Antibody Fv variants against a PadR family transcriptional regulator

The target is a PadR family transcriptional regulator from a Gemmatimonadota bacterium: MAEPVELVPGTLDMLILKAVAGEALHGFGIARWIESVTGDRLSVEEGALYPALHRMEAKGWLASEWQRSNRGRRARFYRITEEGRRELAARRVRWEGSVWAVDRILDAGE

The starting Fv, with its heavy chain (HC) and light chain (LC) each numbered sequentially: VH: QVQLVESGAEVKKPGSSVKVSCKASGGTFNSGSISWVRQAPGRGLEWMGRFRPRLDITNYAQNFPGRVTITADKSTSTVYMELRSLTSDDTAVYYCARFDMTTLDFVWGQGTMVTVSS VL: AIRMTQSPSTLSASVGDRVTITCRASQTIYTALAWYQQKPGKAPKLLIYDAGTLQSGVPSRFSGSGSGTEFTLTISSLQPDDFATYYCQQFISPNSYTFGQGTRLEIK

The two are predicted to dock like this:
Amino acid sequence: MAEPVELVPGTLDMLILKAVAGEALHGFGIARWIESVTGDRLSVEEGALYPALHRMEAKGWLASEWQRSNRGRRARFYRITEEGRRELAARRVRWEGSVWAVDRILDAGE
Amino acid sequence: QVQLVESGAEVKKPGSSVKVSCKASGGTFNSGSISWVRQAPGRGLEWMGRFRPRLDITNYAQNFPGRVTITADKSTSTVYMELRSLTSDDTAVYYCARFDMTTLDFVWGQGTMVTVSS
Amino acid sequence: AIRMTQSPSTLSASVGDRVTITCRASQTIYTALAWYQQKPGKAPKLLIYDAGTLQSGVPSRFSGSGSGTEFTLTISSLQPDDFATYYCQQFISPNSYTFGQGTRLEIK
Repeated sequence: MAEPVELVPGTLDMLILKAVAGEALHGFGIARWIESVTGDRLSVEEGALYPALHRMEAKGWLASEWQRSNRGRRARFYRITEEGRRELAARRVRWEGSVWAVDRILDAGE
Repeated sequence: QVQLVESGAEVKKPGSSVKVSCKASGGTFNSGSISWVRQAPGRGLEWMGRFRPRLDITNYAQNFPGRVTITADKSTSTVYMELRSLTSDDTAVYYCARFDMTTLDFVWGQGTMVTVSS
Repeated sequence: AIRMTQSPSTLSASVGDRVTITCRASQTIYTALAWYQQKPGKAPKLLIYDAGTLQSGVPSRFSGSGSGTEFTLTISSLQPDDFATYYCQQFISPNSYTFGQGTRLEIK
């Protein structure tokens, strides 16, 4: 089993945007997607997830609607908006730049 | 459909401990979140803690400081709740409950009566 | 810990009535709220999850609404089978999934 990792502060919104970029998911579906993709190395708790979803919907990055889940019941699903897609792209560029900078420092000299 | 079967009723003396088991059958053990909830006679529901088998994460209610331990045996799909330093205030029915975070299914065990008397 | 306060504590109503039970949180819980029904001698049954999501097998006369700190459970037309005690529960804080004190719904 790969070791658990700590979520880098300030990255949760980017991960949520990525999780819903392909299709709308209900709140627990987002958390499960992140856990599954990372081989259970990352976890997302309700106390972090619900405030992020609320904030991101208020910023217009997500929209929510009632849809039927896999079992046919109604649940609140979140989808990425066009503004959310722009935000995801911008955050990805910033992340890649941060990774490059840190790696350059770590690789410098000894 | 997942079923939860709890261990039988117990009578305990003050100062002792009790360990209640909750066996899951008919579903995937790892896909759920398992909570322990108790109810004193004539009283409301009180959350005690939860366990996520997939992540091996345990969270405890703050109103049982150091008194509750939740453990699991994955090979038998069984979760245990141990409550230590019992008093008569701990007389209650103890429920386990499982929430499947993917399907949103929710089931309860039948409850285990624990009576604490001298 | 987040306190959950239900009102009323006891509610008497007749078959066919529209019934509303209120749950108030001491701080925002967003939509992280569940409603349970419990009959005497039985384990609770989850009715509503995430403030408004109706569980499978729960009659459509049940509905939930609210966000933030104020939540309601509504039964649009009360049936004899609905006589029970109802609890709300918040699940925003992993160390404090507190329940409301309960509302006993009695048939008038």

All structures and outcomes here are computed predictions, untested by experiment.

1. HC Arg54Lys + LC Ala32Val + LC Tyr97His. HC Arg54 forms a salt bridge with target Asp40 and lies against target Arg32, LC Ala32 touches target Tyr50, and LC Tyr97 hydrogen-bonds to target Glu46. The change seems to hurt predicted binding badly. The variant has no reliable placement on the target. Lysine keeps the charge, but valine may crowd the tyrosine and histidine may fall short of the glutamate.

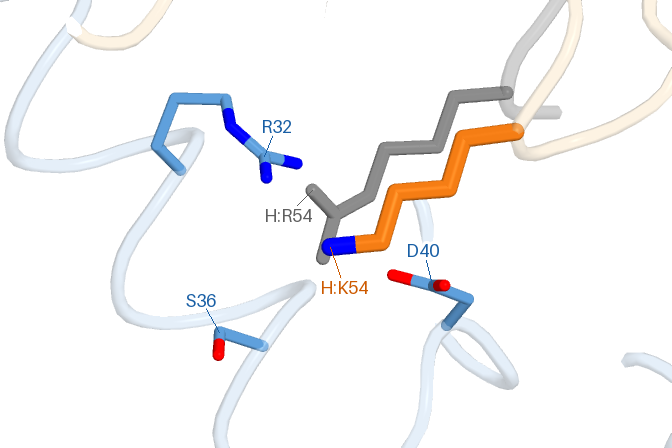
HC Arg54Lys near target Arg32 and Asp40, with the old side chain gray, the new one orange and target residues blue. The close-ups each come from a single predicted structure, whose polar contacts are dashed; a bond that most other predictions lack is treated as absent in the text.

2. HC Ile57Ser + HC Leu104Val + LC Pro94Phe. HC Leu104 rests on target His26, while HC Ile57 and LC Pro94 only graze target Ser43 and Glu45. If the binder takes these on, its predicted engagement will likely be severely impaired. No dependable complex emerges. Valine has less reach, and losing proline could reshape CDR-L3, but the effects cannot be separated.

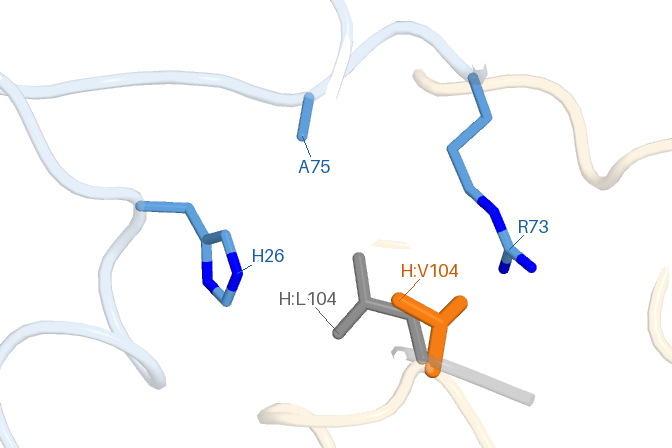
HC Leu104Val, overlaid on the earlier pose, near target His26 and Arg73.

3. HC Arg52Ser + HC Arg54Asp. These CDR-H2 arginines pair with target Glu35 and Asp40, respectively, and both sit near the like-charged target Arg32. The mutations presumably leave the binder far inferior to the running best in predicted binding. Its position becomes uncertain. The two salt bridges probably outweigh any repulsion, and aspartate would face another acid.

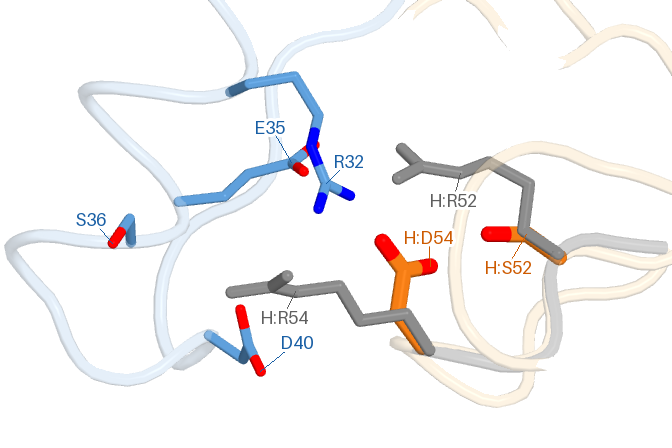
HC Arg52Ser + HC Arg54Asp, overlaid on the earlier pose, near target Arg32, Glu35 and Asp40.

4. HC Arg52Tyr + HC Ile57Tyr + HC Thr103Tyr. HC Arg52 pairs with target Glu35, HC Ile57 brushes target Ser43, and HC Thr103 touches target Arg71 and makes a backbone hydrogen bond to target Arg73. Engineered into the running best, the mutations are predicted to loosen binding sharply. The model cannot dock the variant convincingly, perhaps because of the lost charge or the added bulk.

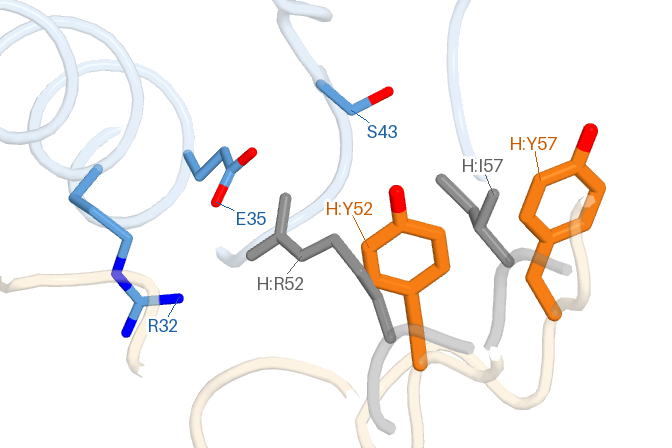
HC Arg52Tyr + HC Ile57Tyr, overlaid on the earlier pose, near target Glu35 and Ser43.

5. HC Ile57Thr + HC Thr103Glu + LC Ile92Phe. The HC residues lie by target Ser43 and by target Arg71 and Arg73, respectively. LC Ile92 touches target Gly47 and Tyr50, with a main-chain hydrogen bond to the glycine. Predicted binding strength seems far lower than for the running best. No trustworthy pose remains. Glutamate ought to suit the arginines, so shape may be the problem, possibly a ring too large for LC position 92.

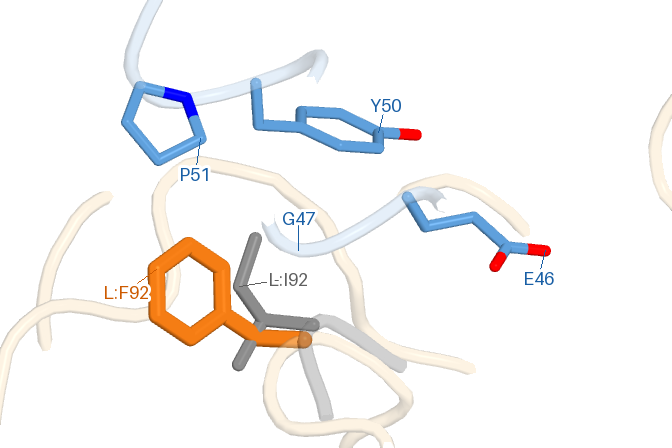
LC Ile92Phe near target Gly47 and Tyr50.

6. LC Phe91Tyr. This CDR-L3 ring sits among target Phe28, Glu46 and Tyr50. With the mutation, the binder is predicted to hold the target far less firmly. One added hydroxyl leaves the binding mode unresolved, suggesting a snug site with no room or partner for a polar group.

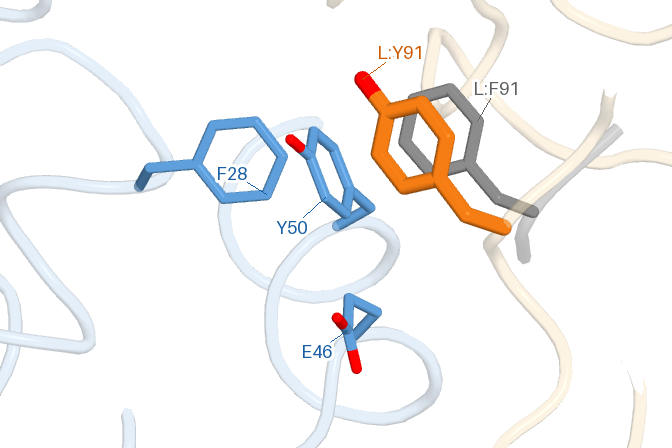
LC Phe91Tyr among target Phe28, Glu46 and Tyr50.

7. HC Leu104Ile + LC Asp50Phe. HC Leu104 contacts target His26, and LC Asp50 both touches and hydrogen-bonds to target Tyr50. The change seems to do great harm to predicted binding. The complex is poorly defined. Phenylalanine cannot make that hydrogen bond, though isoleucine's different branching could also contribute.

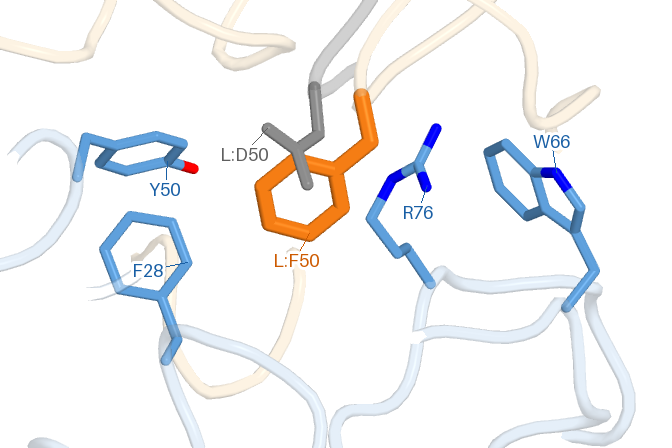
LC Asp50Phe, overlaid on the earlier pose, near target Phe28, Tyr50 and Trp66.

8. LC Ile92Leu. The isoleucine lies against target Gly47 and Tyr50 and bonds to the glycine's backbone. If the binder takes on this mutation, its predicted engagement will likely be preserved. Leucine makes the same contacts, plausibly because it matches in size and the hydrogen bond uses only main-chain atoms. The running best stays unchanged.

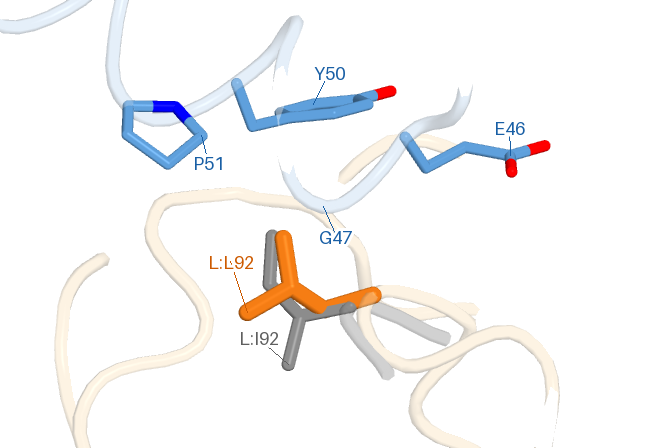
LC Ile92Leu near target Gly47 and Tyr50.

9. LC Thr53Asp. This CDR-L2 threonine rests on Arg74 and Ala75 in a target strand. In predicted binding, the mutation presumably puts the binder on par with the running best. Aspartate touches target Trp66 and Ala75 and hydrogen-bonds to the backbone of target Arg76, apparently an even trade. It is not carried forward.

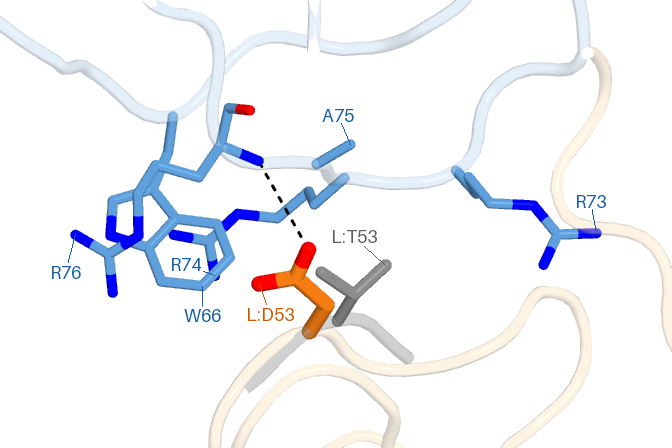
LC Thr53Asp near target Trp66, Arg74, Ala75 and Arg76.

10. HC Leu104Asn + LC Asp50Leu + LC Tyr97Arg. The original residues contact target His26, Tyr50 and Glu46, respectively, the last two through hydrogen bonds. Engineered into the running best, the mutations greatly loosen predicted binding. No credible arrangement is found. Arginine might pair with the glutamate, but a nonpolar contact and the bond to the tyrosine are probably sacrificed.

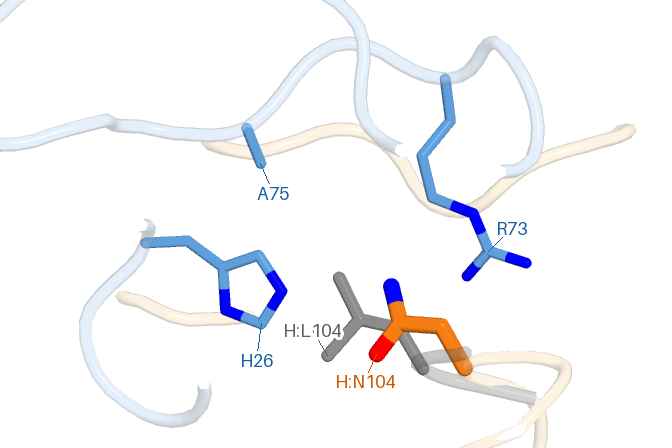
HC Leu104Asn, overlaid on the earlier pose, near target His26 and Arg73.

11. HC Arg52Phe. The arginine bridges to target Glu35, close to target Arg32. Predicted binding strength seems much lower than for the running best. This mutation alone leaves the docking uncertain. Serine, tyrosine and phenylalanine have all appeared here in losing variants, consistent with a need for positive charge.

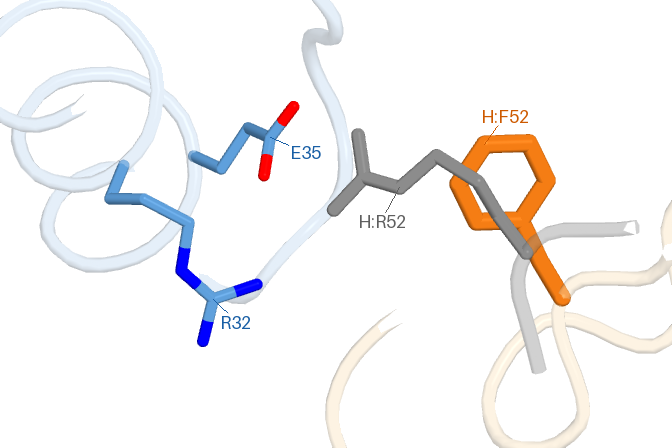
HC Arg52Phe, overlaid on the earlier pose, near target Arg32 and Glu35.

12. HC Leu55Gln + LC Thr31Arg + LC Leu54Asp. HC Leu55 touches target Asp40 and Ser43. LC Thr31 skims target Tyr50, and LC Leu54 skims target Arg73 and Arg74. With these mutations, the binder is expected to hold the target more firmly, and the variant becomes the running best. LC Arg31 lies along target Tyr50 and Arg76, despite the latter's charge, and hydrogen-bonds to target Tyr78. HC Gln55 keeps the serine contact, LC Asp54 sits loosely by three target arginines, and HC Arg52 gains a salt bridge to target Glu45. Longer reach and better charge matching may both help, but no mutation is isolated.

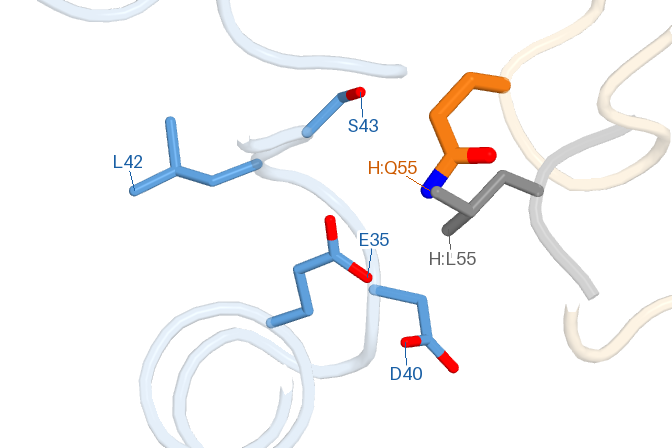
HC Leu55Gln near target Asp40 and Ser43.

13. LC Tyr49Phe + LC Asp50Thr + LC Ser56Glu. LC Tyr49, a framework residue, meets target Phe28, LC Asp50 hydrogen-bonds to target Tyr50, and LC Ser56 grazes target Arg73. The change seems to hurt predicted binding and is dropped. LC Phe49 keeps its contact and LC Glu56 pairs with target Arg71, but LC Thr50 loses the hydrogen bond. LC Ala32 also leaves target Tyr50, and LC Arg31 loses its bond to target Tyr78. A loosened hold around target Tyr50 probably outweighs the new salt bridge.

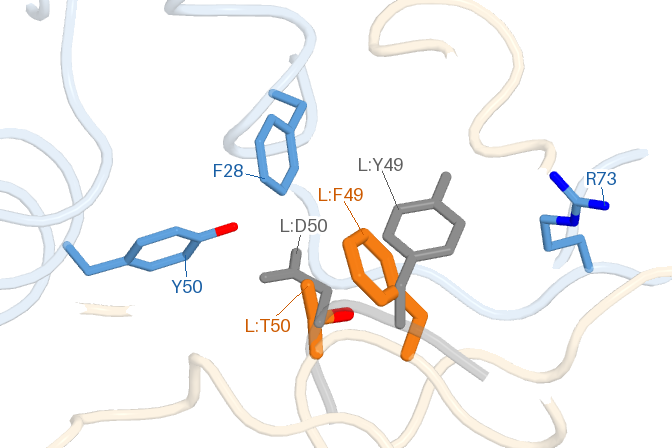
LC Tyr49Phe + LC Asp50Thr near target Phe28 and Tyr50.

14. LC Thr53Ser. In the running best, the threonine touches target Arg73, Arg74 and Ala75 and hydrogen-bonds to the backbone of the middle one. If the binder takes on serine, its predicted engagement will likely be enhanced, so this becomes the running best. Serine keeps only the alanine contact, and LC Arg31 loses its bond to target Tyr78, while LC Asp54 and LC Ser56 settle against target Arg74 and Arg73. A smaller residue may let the loop approach the strand, though the contacts do not clearly explain the gain.

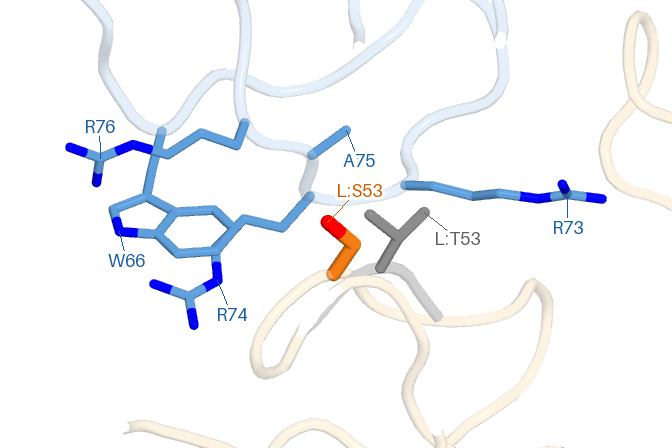
LC Thr53Ser near target Arg73, Arg74 and Ala75.

15. LC Tyr49Phe + LC Ile92Leu. The tyrosine contacts target Phe28, and the isoleucine contacts target Gly47 and Tyr50. In predicted binding, the pair presumably makes the binder superior to the running best, and both are kept. Their own contacts persist. HC Leu104 reaches target Arg73, LC Arg31 regains target Tyr78, and LC Ser53 bonds to the backbone of target Arg74, while the previous variant's new LC Asp54 contact and the LC Ser53 contact with target Ala75 lapse. Leucine alone was neutral earlier, which hints at a benefit from phenylalanine, but that mutation is never tested alone.

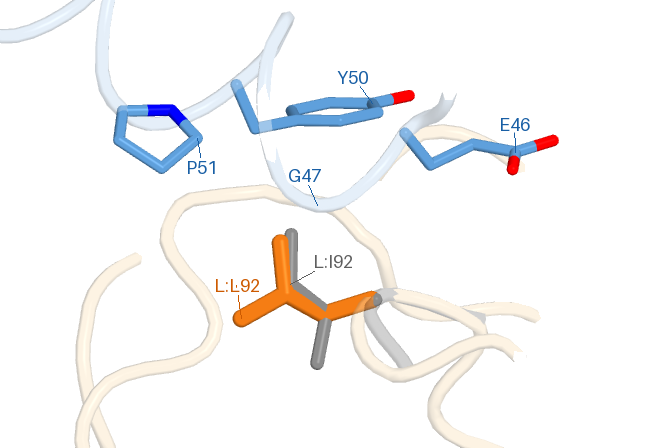
LC Ile92Leu beside target Gly47 and Tyr50.

The best design overall carries HC Leu55Gln + LC Thr31Arg + LC Tyr49Phe + LC Thr53Ser + LC Leu54Asp + LC Ile92Leu. It is predicted to bind far better than the start, with a confidently modelled interface: VH: QVQLVESGAEVKKPGSSVKVSCKASGGTFNSGSISWVRQAPGRGLEWMGRFRPRQDITNYAQNFPGRVTITADKSTSTVYMELRSLTSDDTAVYYCARFDMTTLDFVWGQGTMVTVSS VL: AIRMTQSPSTLSASVGDRVTITCRASQTIYRALAWYQQKPGKAPKLLIFDAGSDQSGVPSRFSGSGSGTEFTLTISSLQPDDFATYYCQQFLSPNSYTFGQGTRLEIK

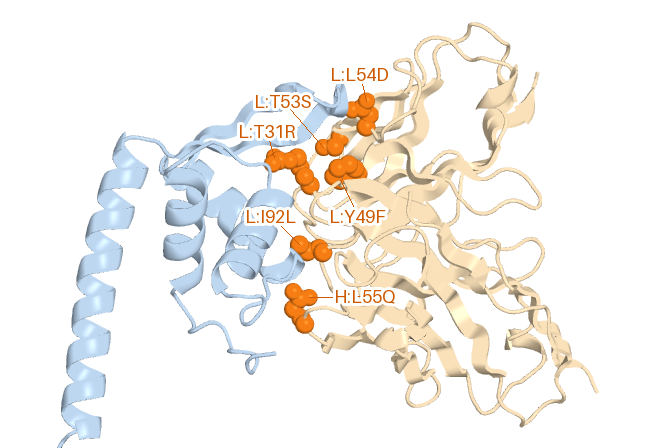
The final complex, with the target pale blue, the binder pale orange and side chains that differ from the start as orange spheres.

The predictions favor a close nonpolar fit around the target's helical Phe28 and Tyr50. LC Phe91 touches both, supported by LC Phe49, HC Phe99, HC Met101 and HC Leu104 at the former, and by LC Tyr30, LC Ala32 and LC Leu92 at the latter. LC Asp50, LC Tyr97 and LC Arg31 supply hydrogen bonds to target Tyr50, Glu46 and Tyr78, respectively.

Around this core, they favor complementary charge. HC Arg50, Arg52 and Arg54 cover target Glu35, Asp40, Glu45 and Glu46, with HC Gln55 also bonding to the aspartate. HC Asp105 and LC Asp54 pair with target Arg73 and Arg68, and a small polar residue suits LC position 53. The clearest things to avoid are a hydroxyl on LC Phe91 and loss of HC Arg52. Replacing LC Asp50 or HC Leu104 also looks risky, although those changes are seen only in combinations.